# Mutational analysis of a nanobody designed against ribosomal protein uL22

The target was bacterial uL22, a protein of the large ribosomal subunit. The site comprised a helical surface and an adjoining loop.

Target sequence: MESKAIVRYVGITPRKVRLVSDLVRGKSITQALTILKFSTRKRTAKTISTLLESAMANAEQKGRIDVDNLFVKTLLVDQGPTLKRFTSRAKGQGMRILKKTSHISVVLEEK

Starting nanobody: AVQLQASGGGFVQPGGSLRLSCAASGFTSPISYDNWFRQAPGKEREFVSEIAGLTGITYYADSVKGRFTISRDNSKNTVYLQMNSLRAEDTATYYCAKRVFDLKTGKPETYWGQGTQVTVSS

Residues are numbered sequentially along each chain, not by an antibody scheme. Initially, the binder's CDR1 and CDR2 loops gathered around target Glu60, while binder Asn35, Phe47, Glu50 and Tyr59 met target Arg64. CDR3 covered a patch including target Leu33, Lys37, Val67 and Asp68. All structures and binding effects here are computed estimates awaiting experimental confirmation.

## 1. P30R, L103Y and P108L

In the starting binder, Pro30 in CDR1 had no steady target contact. In CDR3, Leu103 touched target Lys37, and Pro108 touched target Thr30 and Asp68. Predicted binding was greatly improved, and this design became the current lead.

Arg30 formed a salt bridge with target Glu53, Tyr103 lay against target Leu33 and Lys37, and Leu108 met target Val67, which binder Phe101 no longer touched. Binder Ile31 also reached target Met56. Added charge pairing and nonpolar coverage may both have helped, but their contributions were not separated.

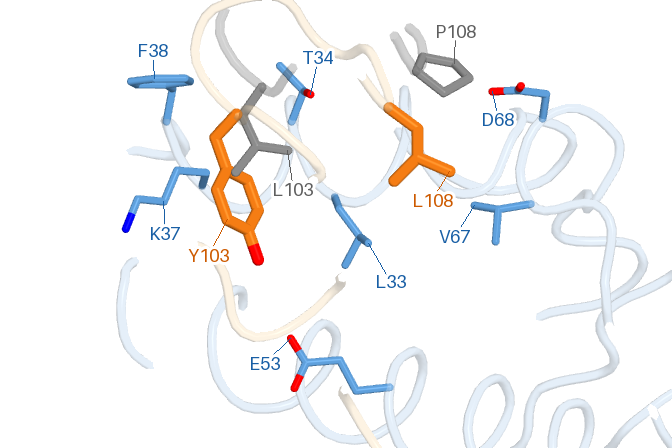
L103Y and P108L are shown with old side chains in gray, new ones in orange, and target residues, including Leu33, Lys37 and Val67, in blue. Here and below, any dashes link polar atoms that lie close in one sampled model; the discussion ignores those that don't recur across predictions.

## 2. E50Y and Y59D

Both mutated CDR2 residues had faced target Arg64: Glu50 through a salt bridge, and Tyr59 through packing, alongside hydrogen bonds to the backbone of target Glu60 and Gly63. The pair sharply reduced predicted binding relative to the current lead, and no reliable pose emerged. An aspartate at 59 probably could not make up for losing the original charge pair and aromatic ring.

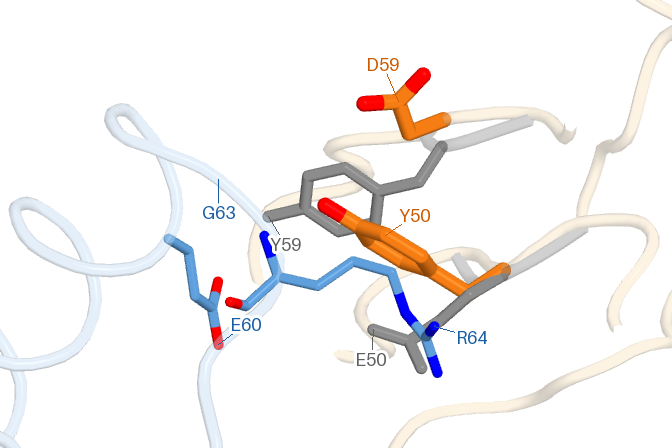
E50Y and Y59D are overlaid on the earlier pose beside target Glu60, Gly63 and Arg64.

## 3. I31R, E50L and F101H

Ile31 had rested on target Met56, Glu50 had paired with target Arg64, and Phe101 had covered target Thr30 and Leu33. Predicted binding was greatly reduced, and the binder could not be placed with confidence. Removing a salt bridge while putting polar groups on largely nonpolar surface was a plausible cause.

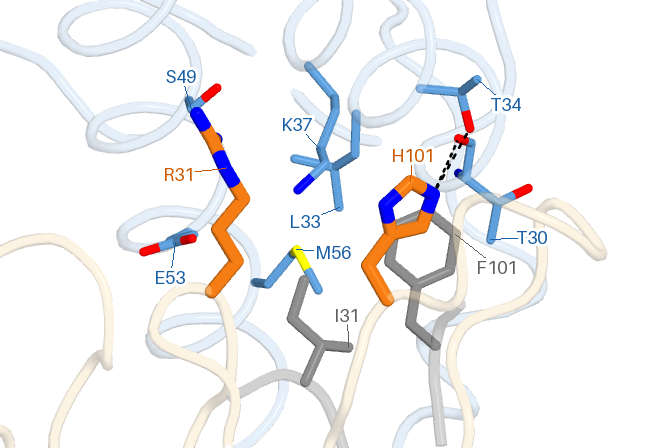
F101H and I31R appear with target residues including Thr30, Leu33 and Met56.

## 4. I31D and Y59F

This design put an acid in place of Ile31, which touched target Met56, and removed the hydroxyl of Tyr59, which bonded to the target backbone. The result was strongly reduced predicted binding, with an uncertain pose. Either a charge beside methionine or the loss of the tyrosine's hydrogen bonding could have been responsible.

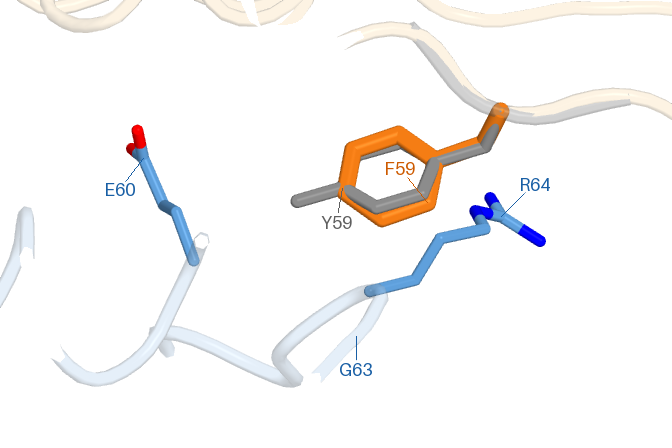
Y59F is superimposed on the earlier pose near target Glu60, Gly63 and Arg64.

## 5. A52L and T55L

Leucines replaced two small CDR2 residues. Ala52 had touched target Glu60, while Thr55 had hydrogen-bonded to that glutamate and contacted target Ala57. Predicted binding was reduced by a wide margin, and no dependable complex was obtained. The larger side chains may have crowded target Glu60 while depriving it of a hydroxyl partner.

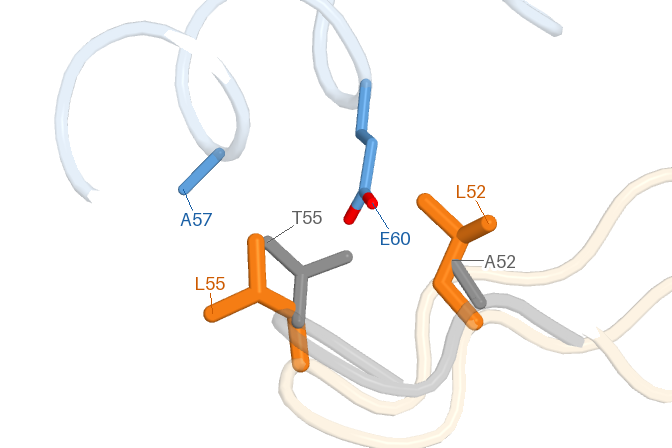
T55L and A52L are placed on the earlier pose with target Ala57 and Glu60.

## 6. T55K and Y59N

Thr55 had hydrogen-bonded to target Glu60, and Tyr59 to the backbone of target Glu60 and Gly63. Mutating both greatly reduced predicted binding.

Lys55 touched only target Ala57, and Asn59 only target Arg64. The hydrogen bonds disappeared, as did some packing elsewhere. This suggested that a positive charge near the glutamate was no substitute for well-positioned hydroxyls.

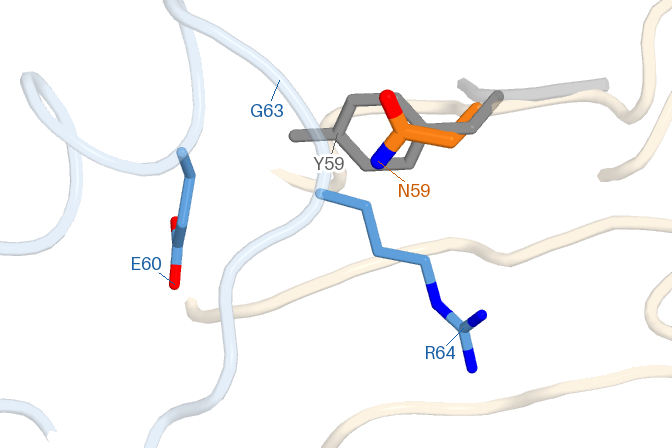
Y59N is shown with target Glu60, Gly63 and Arg64.

## 7. Y103N and L108Y

In CDR3, Tyr103 had lain against target Leu33 and Lys37, and Leu108 against target Val67. Predicted binding was much reduced.

The binder adopted a different pose, with Asn103 hydrogen-bonding to target Ser54 and Asn58, and Tyr108 to target Glu53. The former CDR3 packing had probably helped set its orientation, and the new polar contacts apparently did not compensate.

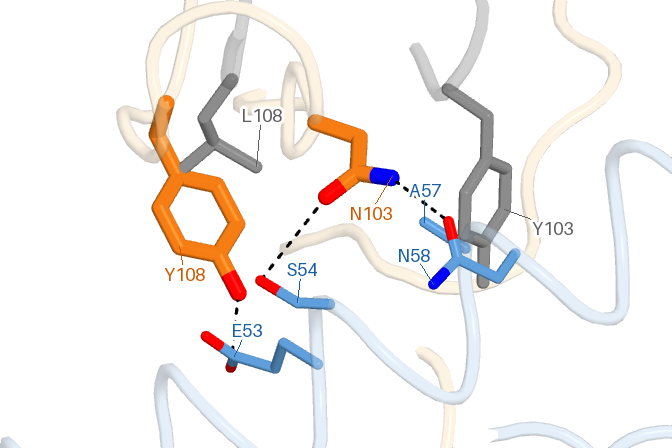
Y103N and L108Y appear with target Glu53, Ser54, Ala57 and Asn58, with the old binder laid onto the new pose.

## 8. I31H, L54R and Y59E

Ile31 and Leu54 had shared target Met56, with Leu54 also touching target Glu60, while Tyr59 had engaged the target loop. Together, the mutations severely reduced predicted binding and left the pose unresolved. Polar replacements may have spoiled the methionine's nonpolar surroundings, and glutamate would be a poor hydrogen-bond donor in place of tyrosine.

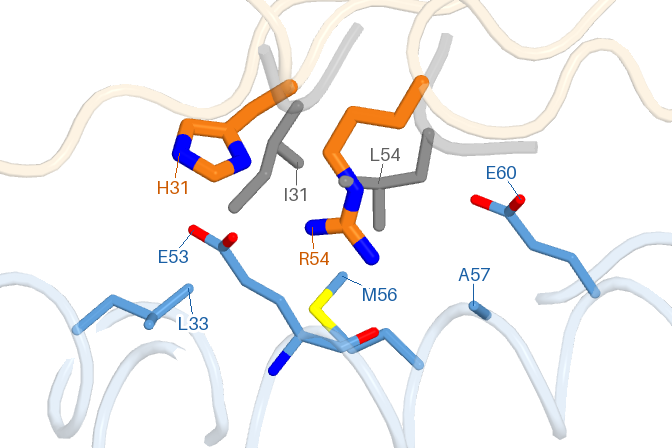
L54R and I31H are overlaid on the earlier pose near target Glu53, Met56 and Glu60.

## 9. I57K and F101L

Ile57 in CDR2 had contacted target Glu60 and Gln61, and Phe101 in CDR3 had contacted target Thr30 and Leu33. Predicted binding was improved, so both mutations entered the current lead.

Lys57 hydrogen-bonded to the backbone of target Gln61, and Leu101 kept the phenylalanine's partners. Tyr59 gained a bond to the backbone of target Arg64, while packing elsewhere showed both gains and losses. The new hydrogen bonds, an easier fit for leucine, or both could explain the gain.

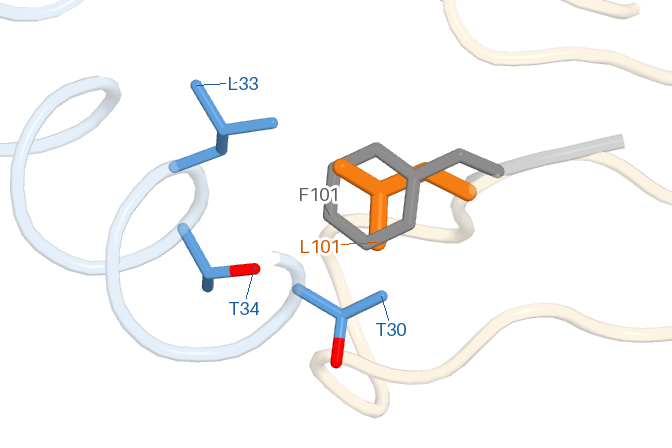
F101L is shown beside target Thr30, Leu33 and Thr34.

## 10. T55S and K57I

Thr55, which bonded to target Glu60 and touched target Ala57 and Gln61, lost its methyl group. Lys57, bonded to the backbone of target Gln61, reverted to isoleucine. Predicted binding was essentially unchanged, and the current lead was retained.

Ser55 preserved the hydrogen bonds to target Glu60, while Ile57 lay against target Gln61 without bonding to it. Either both mutations were tolerated or their effects offset each other.

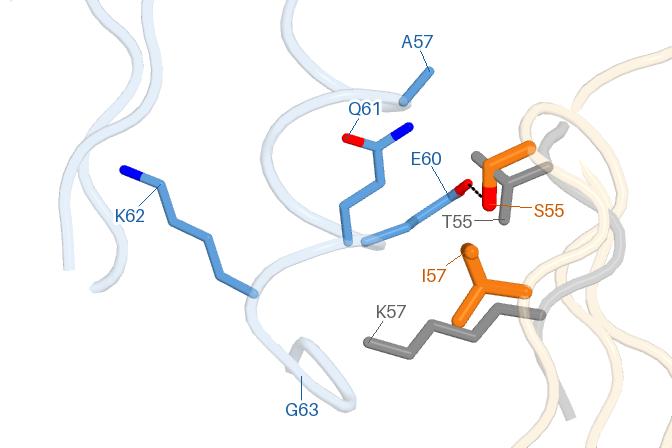
T55S and K57I appear with target residues including Ala57, Glu60 and Gln61.

## 11. T55S and L101Q

The same serine mutation beside target Glu60 was combined with replacement of Leu101, which had covered target Thr30 and Leu33. This combination greatly reduced predicted binding.

Ser55 kept the threonine's contacts, and Gln101 hydrogen-bonded to target Thr34 and the backbone of target Thr30 but did not touch target Leu33. Although neither mutation was tested alone, the new bonds may not have repaid the cost of desolvating an amide and losing nonpolar contact.

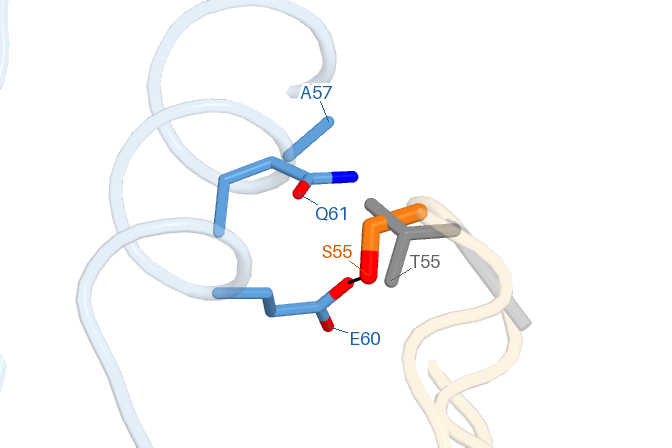
T55S is shown with target Ala57, Glu60 and Gln61.

## 12. E50R, T55D and G106Q

Glu50 had paired with target Arg64, Thr55 had bonded to target Glu60, and the backbone of Gly106 in CDR3 had bonded to target Thr30. Predicted binding was sharply reduced, with no trustworthy pose. Repulsion was a likely contributor, since the earlier pose would set arginine against arginine and aspartate against glutamate.

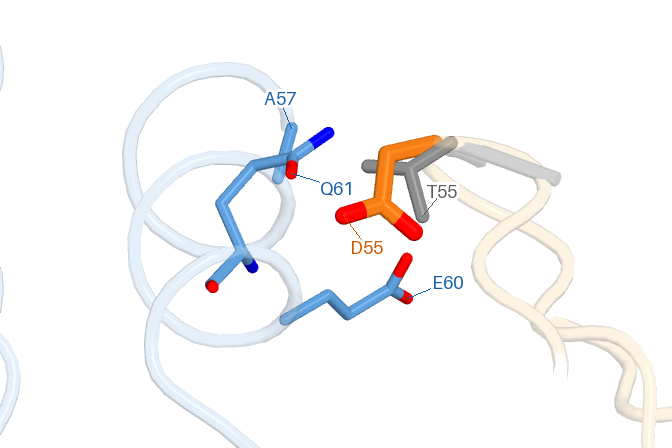
T55D is superimposed on the earlier pose with target Ala57, Glu60 and Gln61.

## 13. I31H, Y33I and E50W

In CDR1, Ile31 had touched target Leu33, Glu53 and Met56, and Tyr33 had bonded to target Glu60 while contacting target Val67. Glu50 had supplied the salt bridge to target Arg64. Replacing all three left predicted binding greatly reduced and the binder's placement uncertain. Lost polar pairing and the bulk of tryptophan could both have contributed.

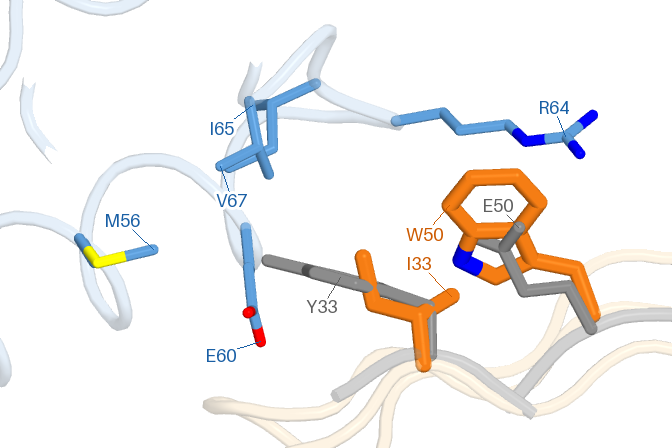
E50W and Y33I are placed on the earlier pose near target Glu60, Arg64 and Val67.

## 14. G106E and L108K

Charged residues replaced Gly106, whose backbone bonded to target Thr30, and Leu108, which rested on target Val67. Predicted binding was strongly reduced, and no convincing pose was found. Lysine probably suited the nonpolar valine poorly, and CDR3 may have needed glycine's backbone freedom.

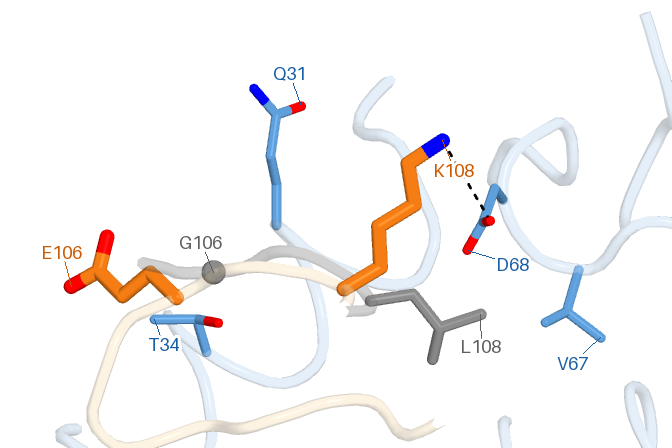
L108K and G106E appear with target Gln31, Thr34, Val67 and Asp68.

## 15. K57T and L108W

Lys57 had bonded to the backbone of target Gln61, and Leu108 had touched target Val67. These mutations reduced predicted binding, though less severely than the preceding pair.

Thr57 only grazed target Glu60 and Gln61, whereas Trp108 spread over target Thr30, Met56 and Val67 and bonded to the valine's backbone. Elsewhere, Ile31 lost target Leu33, and Tyr59 lost its bond to the backbone of target Arg64. The losses may have outweighed the tryptophan's broader contact.

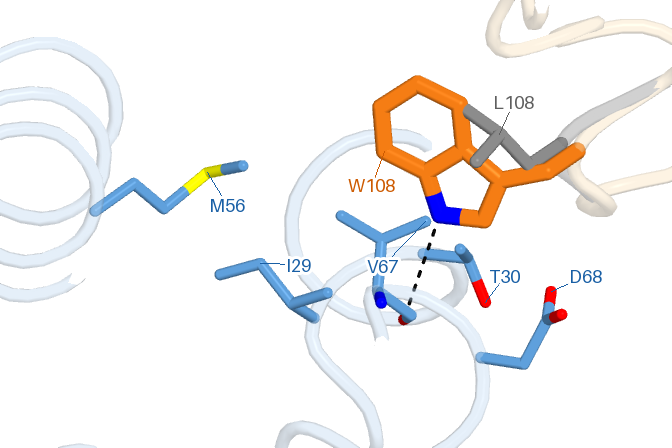
L108W is shown among target residues including Thr30, Met56 and Val67.

## 16. I31V and T55S

Each side chain was shortened by one carbon. Ile31 had contacted target Leu33, Glu53 and Met56, and Thr55 had contacted target Ala57, Glu60 and Gln61. Predicted binding was improved, making this design the current lead.

Val31 touched only target Met56, and Ser55 retained the threonine's contacts. Ala52 regained target Glu60, while Leu54 shifted from that residue to target Glu53 and Ala57. The smaller side chains may have let CDR2 settle better against the helix, although design 11 showed similar shifts, so contacts alone did not explain the gain.

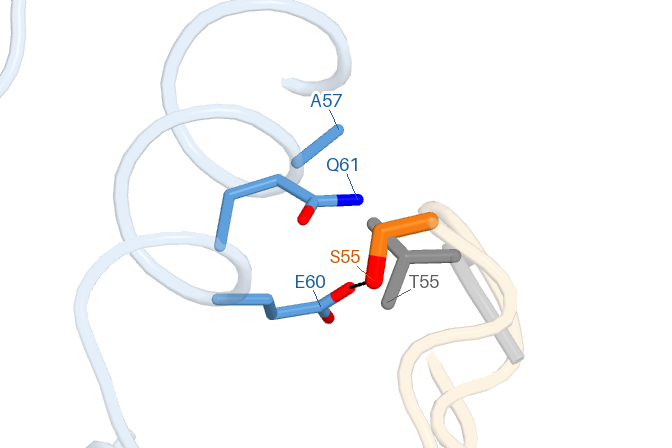
T55S appears beside target Ala57, Glu60 and Gln61.

## Final design and target preferences

Design 16 was the best overall, with predicted binding greatly improved over the start and a confidently modelled interface. It carried P30R, I31V, T55S, I57K, F101L, L103Y and P108L.

Final sequence: AVQLQASGGGFVQPGGSLRLSCAASGFTSRVSYDNWFRQAPGKEREFVSEIAGLSGKTYYADSVKGRFTISRDNSKNTVYLQMNSLRAEDTATYYCAKRVLDYKTGKLETYWGQGTQVTVSS

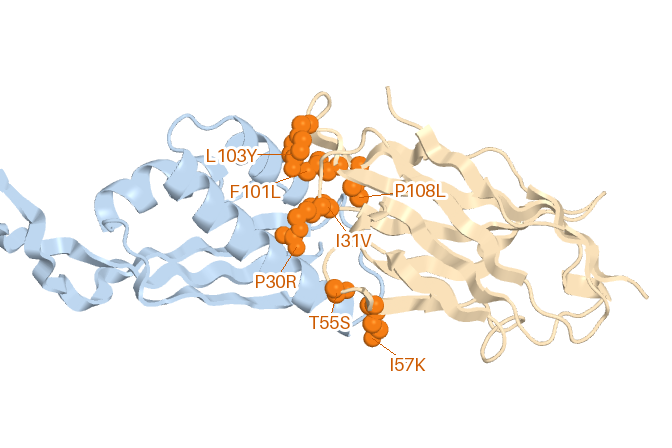
The whole final complex is shown with the target in pale blue, the binder in pale orange, and side chains that differ from the start as orange spheres.

The predictions favored complementary charges, with binder Arg30, Glu50 and Arg99 facing target Glu53, Arg64 and Asp68, respectively. Around target Glu60, they favored hydrogen bonds from binder Tyr33 and a small hydroxyl residue at 55, with compact Ala52 nearby. Binder Tyr59, Lys57 and the Gly106 backbone supplied further hydrogen bonds, although isoleucine at 57 was tolerated alongside Ser55.

Nonpolar contact was best supplied by moderate aliphatic side chains: binder Val31 and Leu54 on target Met56, Leu101 on target Leu33, and Leu108 on target Val67. Binder Tyr103 added an aromatic surface against target Thr34, Lys37 and Phe38.

The predictions disfavored designs that replaced binder Glu50 or Tyr59, put bulk or charge at 55, introduced polar groups at 31 or 101, or placed lysine or a large aromatic at 108. Because mutations were always made in combination, these preferences for individual positions remain inferences.